# Designing a minibinder for a ubiquinol-cytochrome c chaperone domain

The starting design is a 74-residue minibinder that lays its second helix against the target, a ubiquinol-cytochrome c chaperone domain-containing protein from Alphaproteobacteria.

Target sequence: MDKKLLIDIYKKILDQSNKRFFFDKVKVSESFSSRVEIFQLNIIFVLYFCEEKKISKKFSKNLINYFLDDMESAIREIGVSETSIGRKKRIIAENFYGRLYSYTEIFKNKKLDKKLIEKKLKKNFKSSEIEYGSLLRYIVLNINLFSRLNKISFINLDFDYVDLE

Starting design: EDEDMSEDENEEIEPILRYLYGYMVAVIRMLFDLYRQADENGADEELLDMIDYLIALAYAIKIEIRFRIRKIRN

Structure prediction before any mutation:
């Protein structure tokens, strides 16, 4: 898989995760942990698409590894010791894979269980200030979009997320 | 398939696709407005979900048009 495609896809995910509507409309905290939750969600849409459209498993593994390496760099920047990095990276990976499996199991269902999605969002984001209705709507809109995206468009970097207005 | 089209036919189609892309941007804006107005006027969750379904389809169509434009140029 083209390394340029991987980097360009990752940048699209990062740009999406920095959109102001998450913080202004949805009321997600601007904390590191909350930003990581948004970022993980947006990566998971792409990984789900790749699984459903049978895009290279190597690409999905590389995308996940790129995310985990980026998280390792981020925790180094906040001062986590070299002796702790390995353990903290494993915890981040475990938490990410847990989210990947729980969200994608819900996404596979023909009828989305909105109550279950909202429960998982509350568990993961851990905030009473969030407009979970808006966040749920974001998920529903984007699952519907990604289920209809064309494999060839994706490989050529022609995909977008649905933004909340 | 688009790969079988001649370069001259592709050049005639590109302006049409660009027009349709702009039209889809406007359709998406109207659908978001429709959602907002329906919600403000007490529409139930089922109707709001149907409007959101249309928004997602409109986005998919817009992306497909952009892909076809870029395929002609590349």
């Amino acid at each position: 898989m083209d390394k340029k495609l991987l980097i360009d896809i990752y940048k699209k995910i990062l740009d999406q995760s920095n959109k102001r509507f998450f913080f202004d409309k949805v009321k997600v905290s601007e904390s590191f942990s909350s930003r990581v939750e948004i970022f993980q969600l947006n990566i998971i849409f792409v990984l789900y698409f790749c699984e459903e459209k049978k895009i290279s498993k190597k690409f999905s593994k590389n995308l996940i590894n790129y995310f985990l390496d980026d998280m390792e760099s981020a925790i180094r920047e906040i001062g986590v010791s070299e002796t702790s990095i390995g353990r903290k990276k494993r915890i981040i990976a475990e938490n990410f894979y847990g989210r990947l499996y729980s969200y994608t199991e819900i996404f596979k269902n023909k009828k989305l269980d909105k109550k279950l999605i909202e429960k998982k969002l509350k568990k993961n984001f851990k905030s009473s200030e969030i407009e979970y209705g808006s966040l749920l709507r974001y998920i529903v809109l984007n699952i519907n979009l990604f289920s209809r995206l064309n494999k060839i468009s994706f490989i050529n970097l022609d995909f977008d997320y649905v933004d909340l207005e | 398939e688009d790969e079988d089209m001649s370069e001259d036919e592709n050049e005639e189609i590109e302006p049409i696709l660009r027009y349709l892309y702009g039209y889809m941007v406007a359709v998406i804006r109207m659908l978001f407005d429709l959602y907002r107005q329906a919600d403000e006027n007490g529409a139930d969750e089922e109707l709001l979900d149907m409007i959101d379904y249309l928004i997602a389809l409109a986005y998919a169509i817009k992306i497909e048009i952009r892909f076809r434009i870029r395929k002609i140029r590349n």

The middle of that helix rests on the target's helical residues L141, N144, L145 and R148. One end pairs acidic side chains with the target's K114 and R137, and the other pairs arginines with D158 and D160 in a target loop. The binder's first helix adds contacts through F32 and Y35.

All structures and changes in binding described here come from computation, and no measurement has confirmed them. Each candidate edits the working design, the best one so far, and is compared with it.

## 1. R70V

The binder's R70 packs against the target's D158 and forms a salt bridge with it. What does R70V do?

Prediction: The edit is expected to reduce affinity, and the candidate cannot be placed reliably on the target. Short, uncharged valine probably fails to secure this end of the helix.

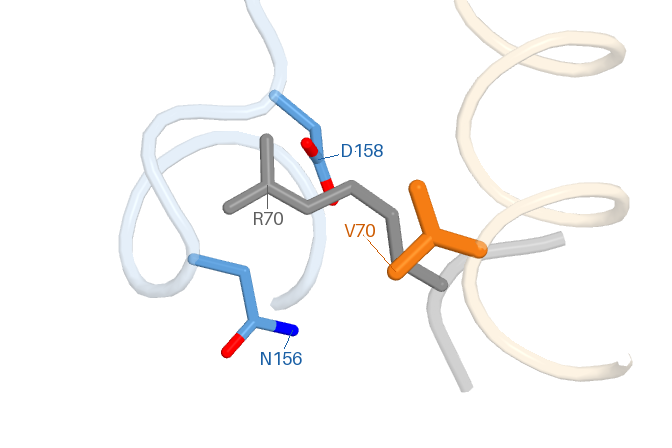
R70V near the target's N156 and D158, with the old side chain gray, the new one orange and target residues blue. These views use one predicted model apiece and draw its polar contacts as dashes; the description keeps to bonds found in a majority of the models.

## 2. L57E

The binder's L57 lies against the target's R148. How does L57E fare?

Prediction: Affinity is expected to stay about the same, so L57 remains. Glutamate keeps the packing and adds a salt bridge to R148, whose benefit may be offset by the cost of shedding water.

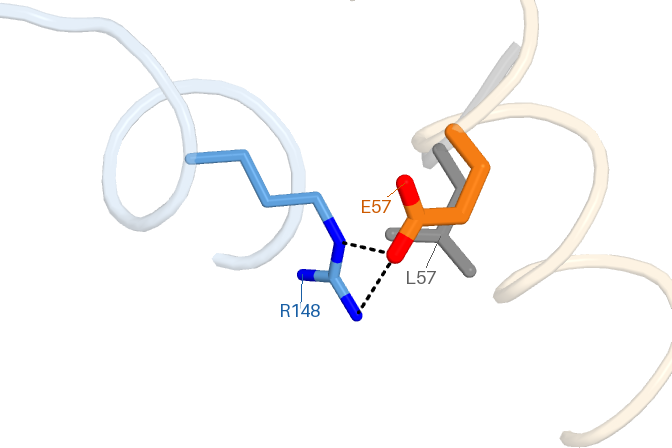
L57E beside the target's R148.

## 3. A56V

Midway along the second helix, the binder's A56 touches the target's N144. What follows from A56V?

Prediction: This edit is expected to enhance affinity greatly and joins the working design. Valine reaches the target's L141 and L145 as well as N144, probably filling hydrophobic space that alanine leaves empty. The binder's Y59 also gains a hydrogen bond to the backbone of the target's D163.

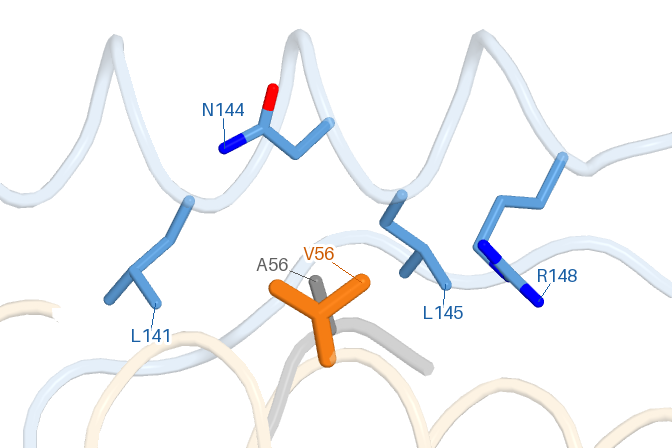
A56V with the target's L141, N144, L145 and R148.

## 4. R66L

The binder's R66 forms salt bridges with the target's D158 and D160, while sitting near the target's positively charged K12. What is the effect of R66L?

Prediction: A large reduction in affinity is expected. Leucine only grazes D158, and pairing with the acidic loop apparently matters more than any repulsion from K12.

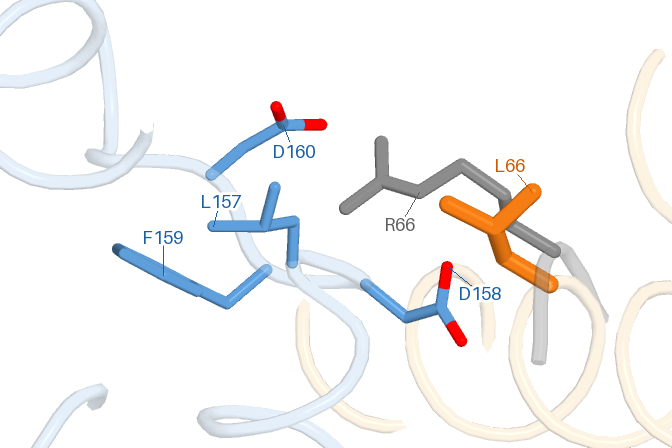
R66L beside target residues L157 through D160.

## 5. K62E

The binder's K62 forms a salt bridge with the target's D160. How does K62E affect binding?

Prediction: It is expected to reduce affinity sharply, and no dependable bound arrangement emerges. Reversing the charge likely turns attraction to D160 into repulsion.

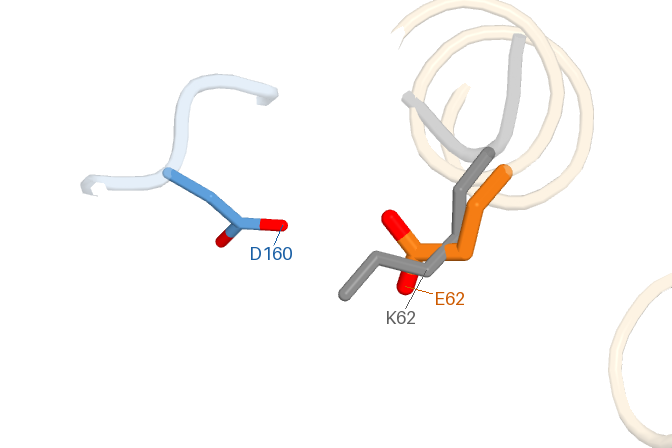
K62E near the target's D160, with the candidate overlaid on the working design's pose.

## 6. Y59V

The binder's Y59 packs against the target's L145 and V162 and hydrogen-bonds to the backbone of D163. What happens with Y59V?

Prediction: Valine is expected to reduce affinity. It still touches L145 and V162 but cannot make the hydrogen bond, which suggests that hydrophobic contact is only part of tyrosine's contribution.

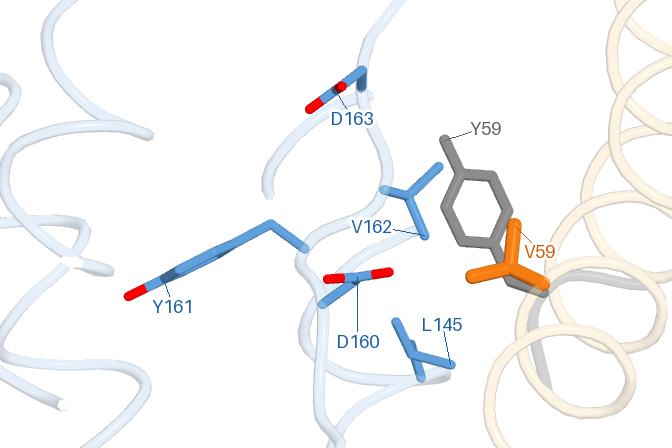
Y59V with the target's L145 and D160 through D163.

## 7. I55L

The binder's I55 makes only light contact with the target's R137, L141 and V162. What does I55L do?

Prediction: The edit is expected to reduce affinity greatly, leaving the binder's placement uncertain. Leucine branches farther from the backbone and may fit differently, but such light contacts do not explain so large an effect.

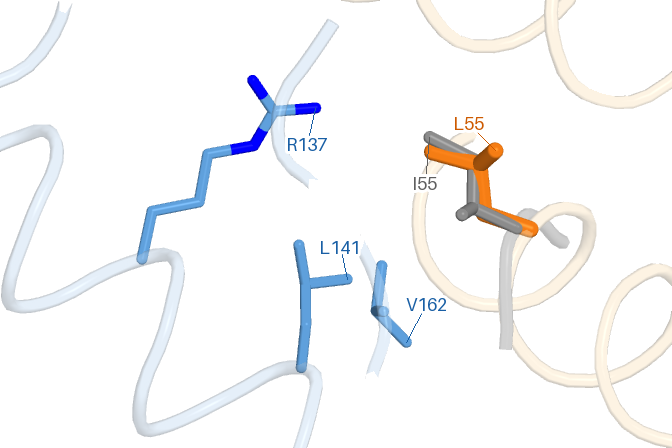
I55L near the target's R137, L141 and V162, with the candidate overlaid on the working design's pose.

## 8. V56L

The binder's V56 sits against the target's L141, N144 and L145. How does V56L compare?

Prediction: Affinity is expected to fall steeply. Leucine trades contact with L141 for the target's R148, while the binder's L57 and I63 lose packing. The longer side chain probably overfills the site and shifts the helix.

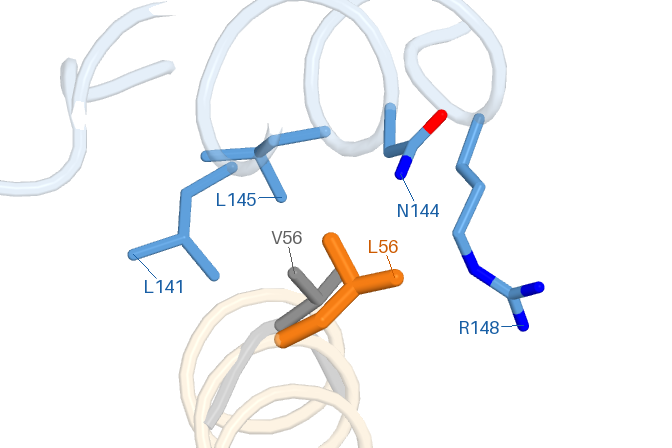
V56L with the target's L141, N144, L145 and R148.

## 9. Y59W

The binder's Y59 touches the target's L145 and V162 and bonds to the D163 backbone. What comes of Y59W?

Prediction: Tryptophan is expected to reduce affinity markedly, and the modelled complex is unreliable. Its larger ring may not fit, and like valine it lacks tyrosine's hydroxyl.

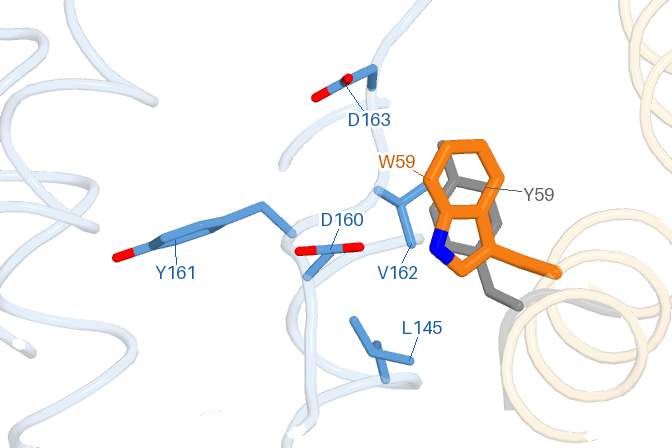
Y59W with the target's L145 and D160 through D163.

## 10. I63Y

The binder's I63 packs against the target's L145, L149 and D160. What is the effect of I63Y?

Prediction: This candidate is expected to bind much more weakly. Tyrosine gains contact with the target's F159 and a hydrogen bond to the D160 backbone, but loses L149, and the binder's F67 slips off the target's D158. The ring's bulk likely costs more than the new bond repays.

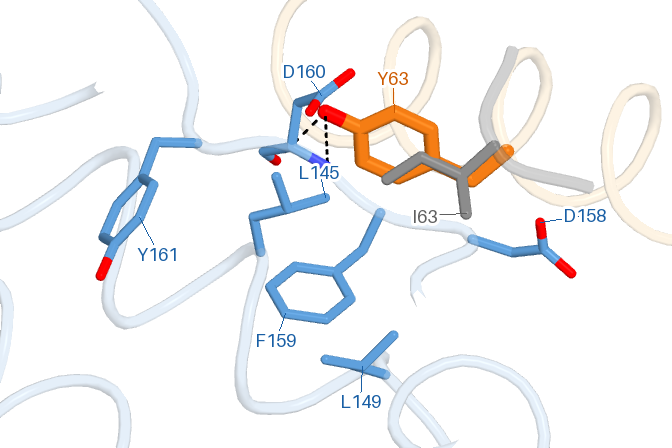
I63Y with the target's L145, L149 and D158 through Y161.

## 11. E45N, Y53F, L57I and F67L

The binder's E45 pairs with the target's K114. Y53 brushes the target's R148, L57 packs against it, and F67 rests on the target's I152 and D158. What do E45N, Y53F, L57I and F67L do together?

Prediction: Little change in affinity is expected, and the working design stays as it is. The K114 salt bridge disappears, F53 and I57 pack against R148, and L67 keeps phenylalanine's partners. These positions may be tolerant, or gains and losses may cancel.

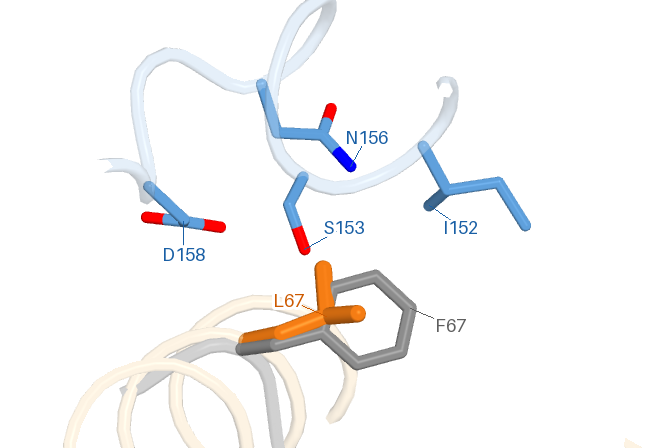
F67L with the target's I152, S153, N156 and D158.

## 12. V56S

The binder's V56 contacts the target's L141, N144 and L145. How does V56S fare?

Prediction: Serine is expected to reduce affinity. It touches N144 and hydrogen-bonds to the L141 backbone, but gives up packing on both leucines. Taken with alanine and leucine, this points to a site suited to a nonpolar side chain of valine's size.

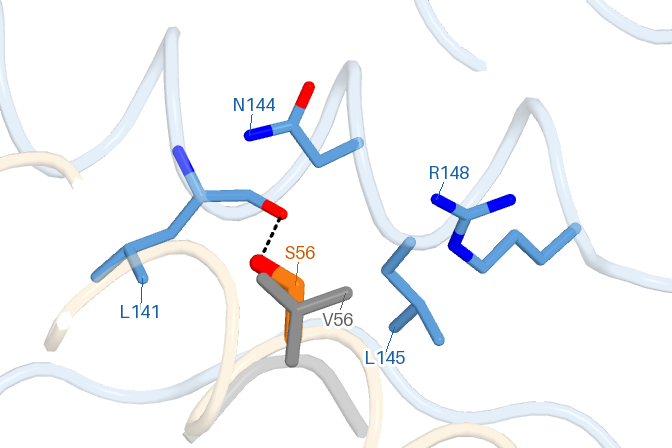
V56S with the target's L141, N144, L145 and R148.

## 13. Y53E

The binder's Y53 only brushes the target's R148. What follows from Y53E?

Prediction: The edit is expected to enhance affinity and is carried forward. Glutamate makes no lasting contact with the target, so contacts do not explain the gain. Longer-range attraction to R148 is one possibility.

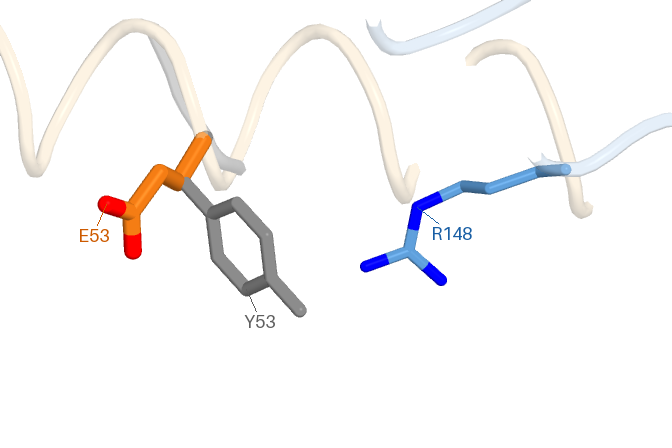
Y53E near the target's R148.

## 14. Q37K, A60L, F67G and K71L

The binder's Q37 and K71 have no persistent target contacts. A60 grazes the target's L145 and R148, and F67 packs against the target's I152 and D158. How do Q37K, A60L, F67G and K71L act together?

Prediction: The set is expected to enhance affinity and enters the working design. L60 packs against L145 and R148, G67 barely reaches D158, and K37 and L71 make no lasting contact. The binder's Y59 loses the target's L145, and K62 loses its salt bridge to the target's D160. Fuller packing at position 60 could contribute, but no edit can be credited individually.

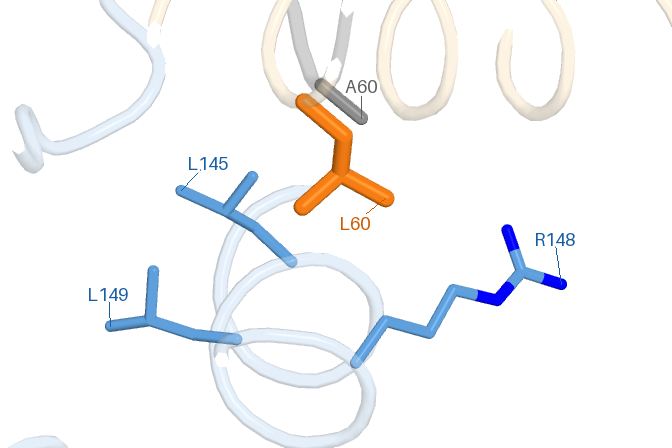
A60L with the target's L145, R148 and L149.

## 15. E45K

The binder's E45 forms a salt bridge with the target's K114. What does E45K do?

Prediction: Lysine is expected to reduce affinity. It puts a positive charge close to K114. Since the candidate with neutral asparagine here shows little change, repulsion may matter more than the lost bridge.

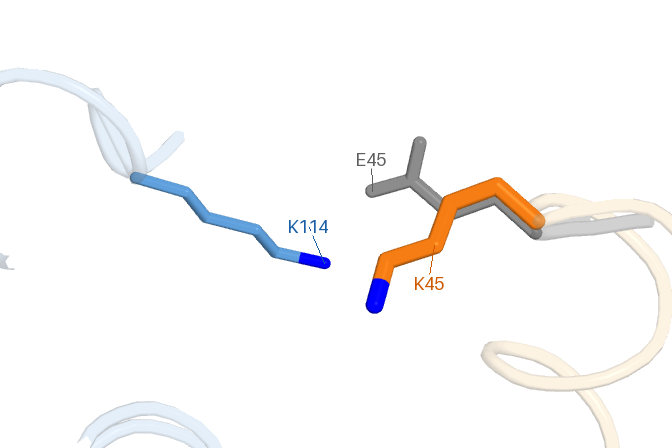
E45K beside the target's K114.

## 16. E45F, I63M, R66Q and R70G

The binder's E45 pairs with the target's K114, and I63 touches the target's L149, D158 and F159. R66 bridges to the target's D160 and bonds to the loop's backbone, while R70 bridges to D158. What results from E45F, I63M, R66Q and R70G?

Prediction: Together they are expected to reduce affinity greatly. F45 and G70 make no sustained contact, Q66 only skims the loop, and M63 packs against the target's L145 and F159. The loss agrees with the earlier single arginine edits, though it cannot be assigned to any one change.

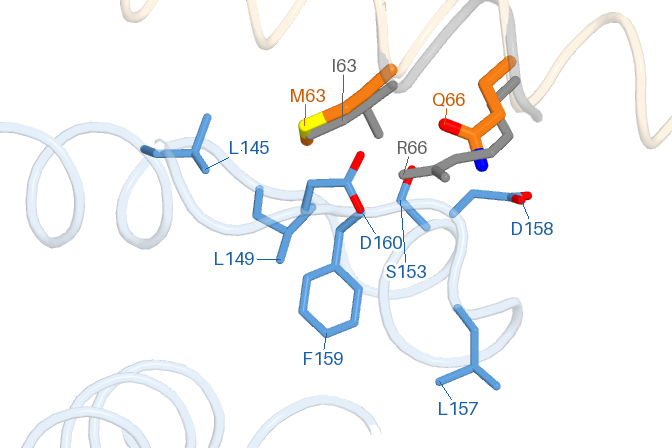
I63M and R66Q with the target's L145, L149, S153 and L157 through D160.

## The final design

Candidate 14 is the best overall, carrying Q37K, Y53E, A56V, A60L, F67G and K71L. Its interface is modelled with confidence, and its affinity is expected to be far higher than the starting design's.

Final design: EDEDMSEDENEEIEPILRYLYGYMVAVIRMLFDLYRKADENGADEELLDMIDELIVLAYLIKIEIRGRIRLIRN

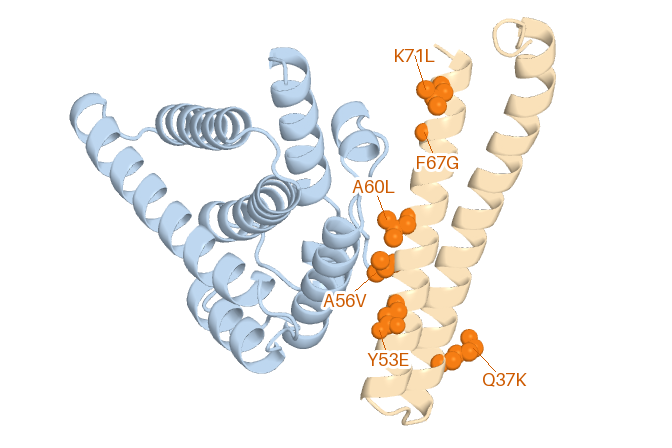
The final complex, with the target pale blue, the binder pale orange and side chains that differ from the start shown as orange spheres.

## What this target wants from a binder

The predictions favor a closely fitted nonpolar face against the target's L141, L145, L149 and V162. On the binder, that means valine at 56, isoleucine at 55 and 63, and tyrosine at 59, where it can bond to the target's D163 backbone. Leucine at 60 fits too, although it is tested only alongside other edits.

They also favor matched charges on either side. The binder's R66 and R70 engage the target's acidic D158 and D160, while E45, D49 and D52 face the target's K114 and R137. Glutamate is preferred to tyrosine at binder position 53, and positions 57 and 67 appear more flexible.

The predictions argue against extra bulk at binder positions 56, 59 and 63, smaller side chains at 56 and 59, leucine at 55, and removal of either interface arginine. They also disfavor a negative charge at 62 or a positive one at 45. A new hydrogen bond or salt bridge does not by itself ensure a predicted gain.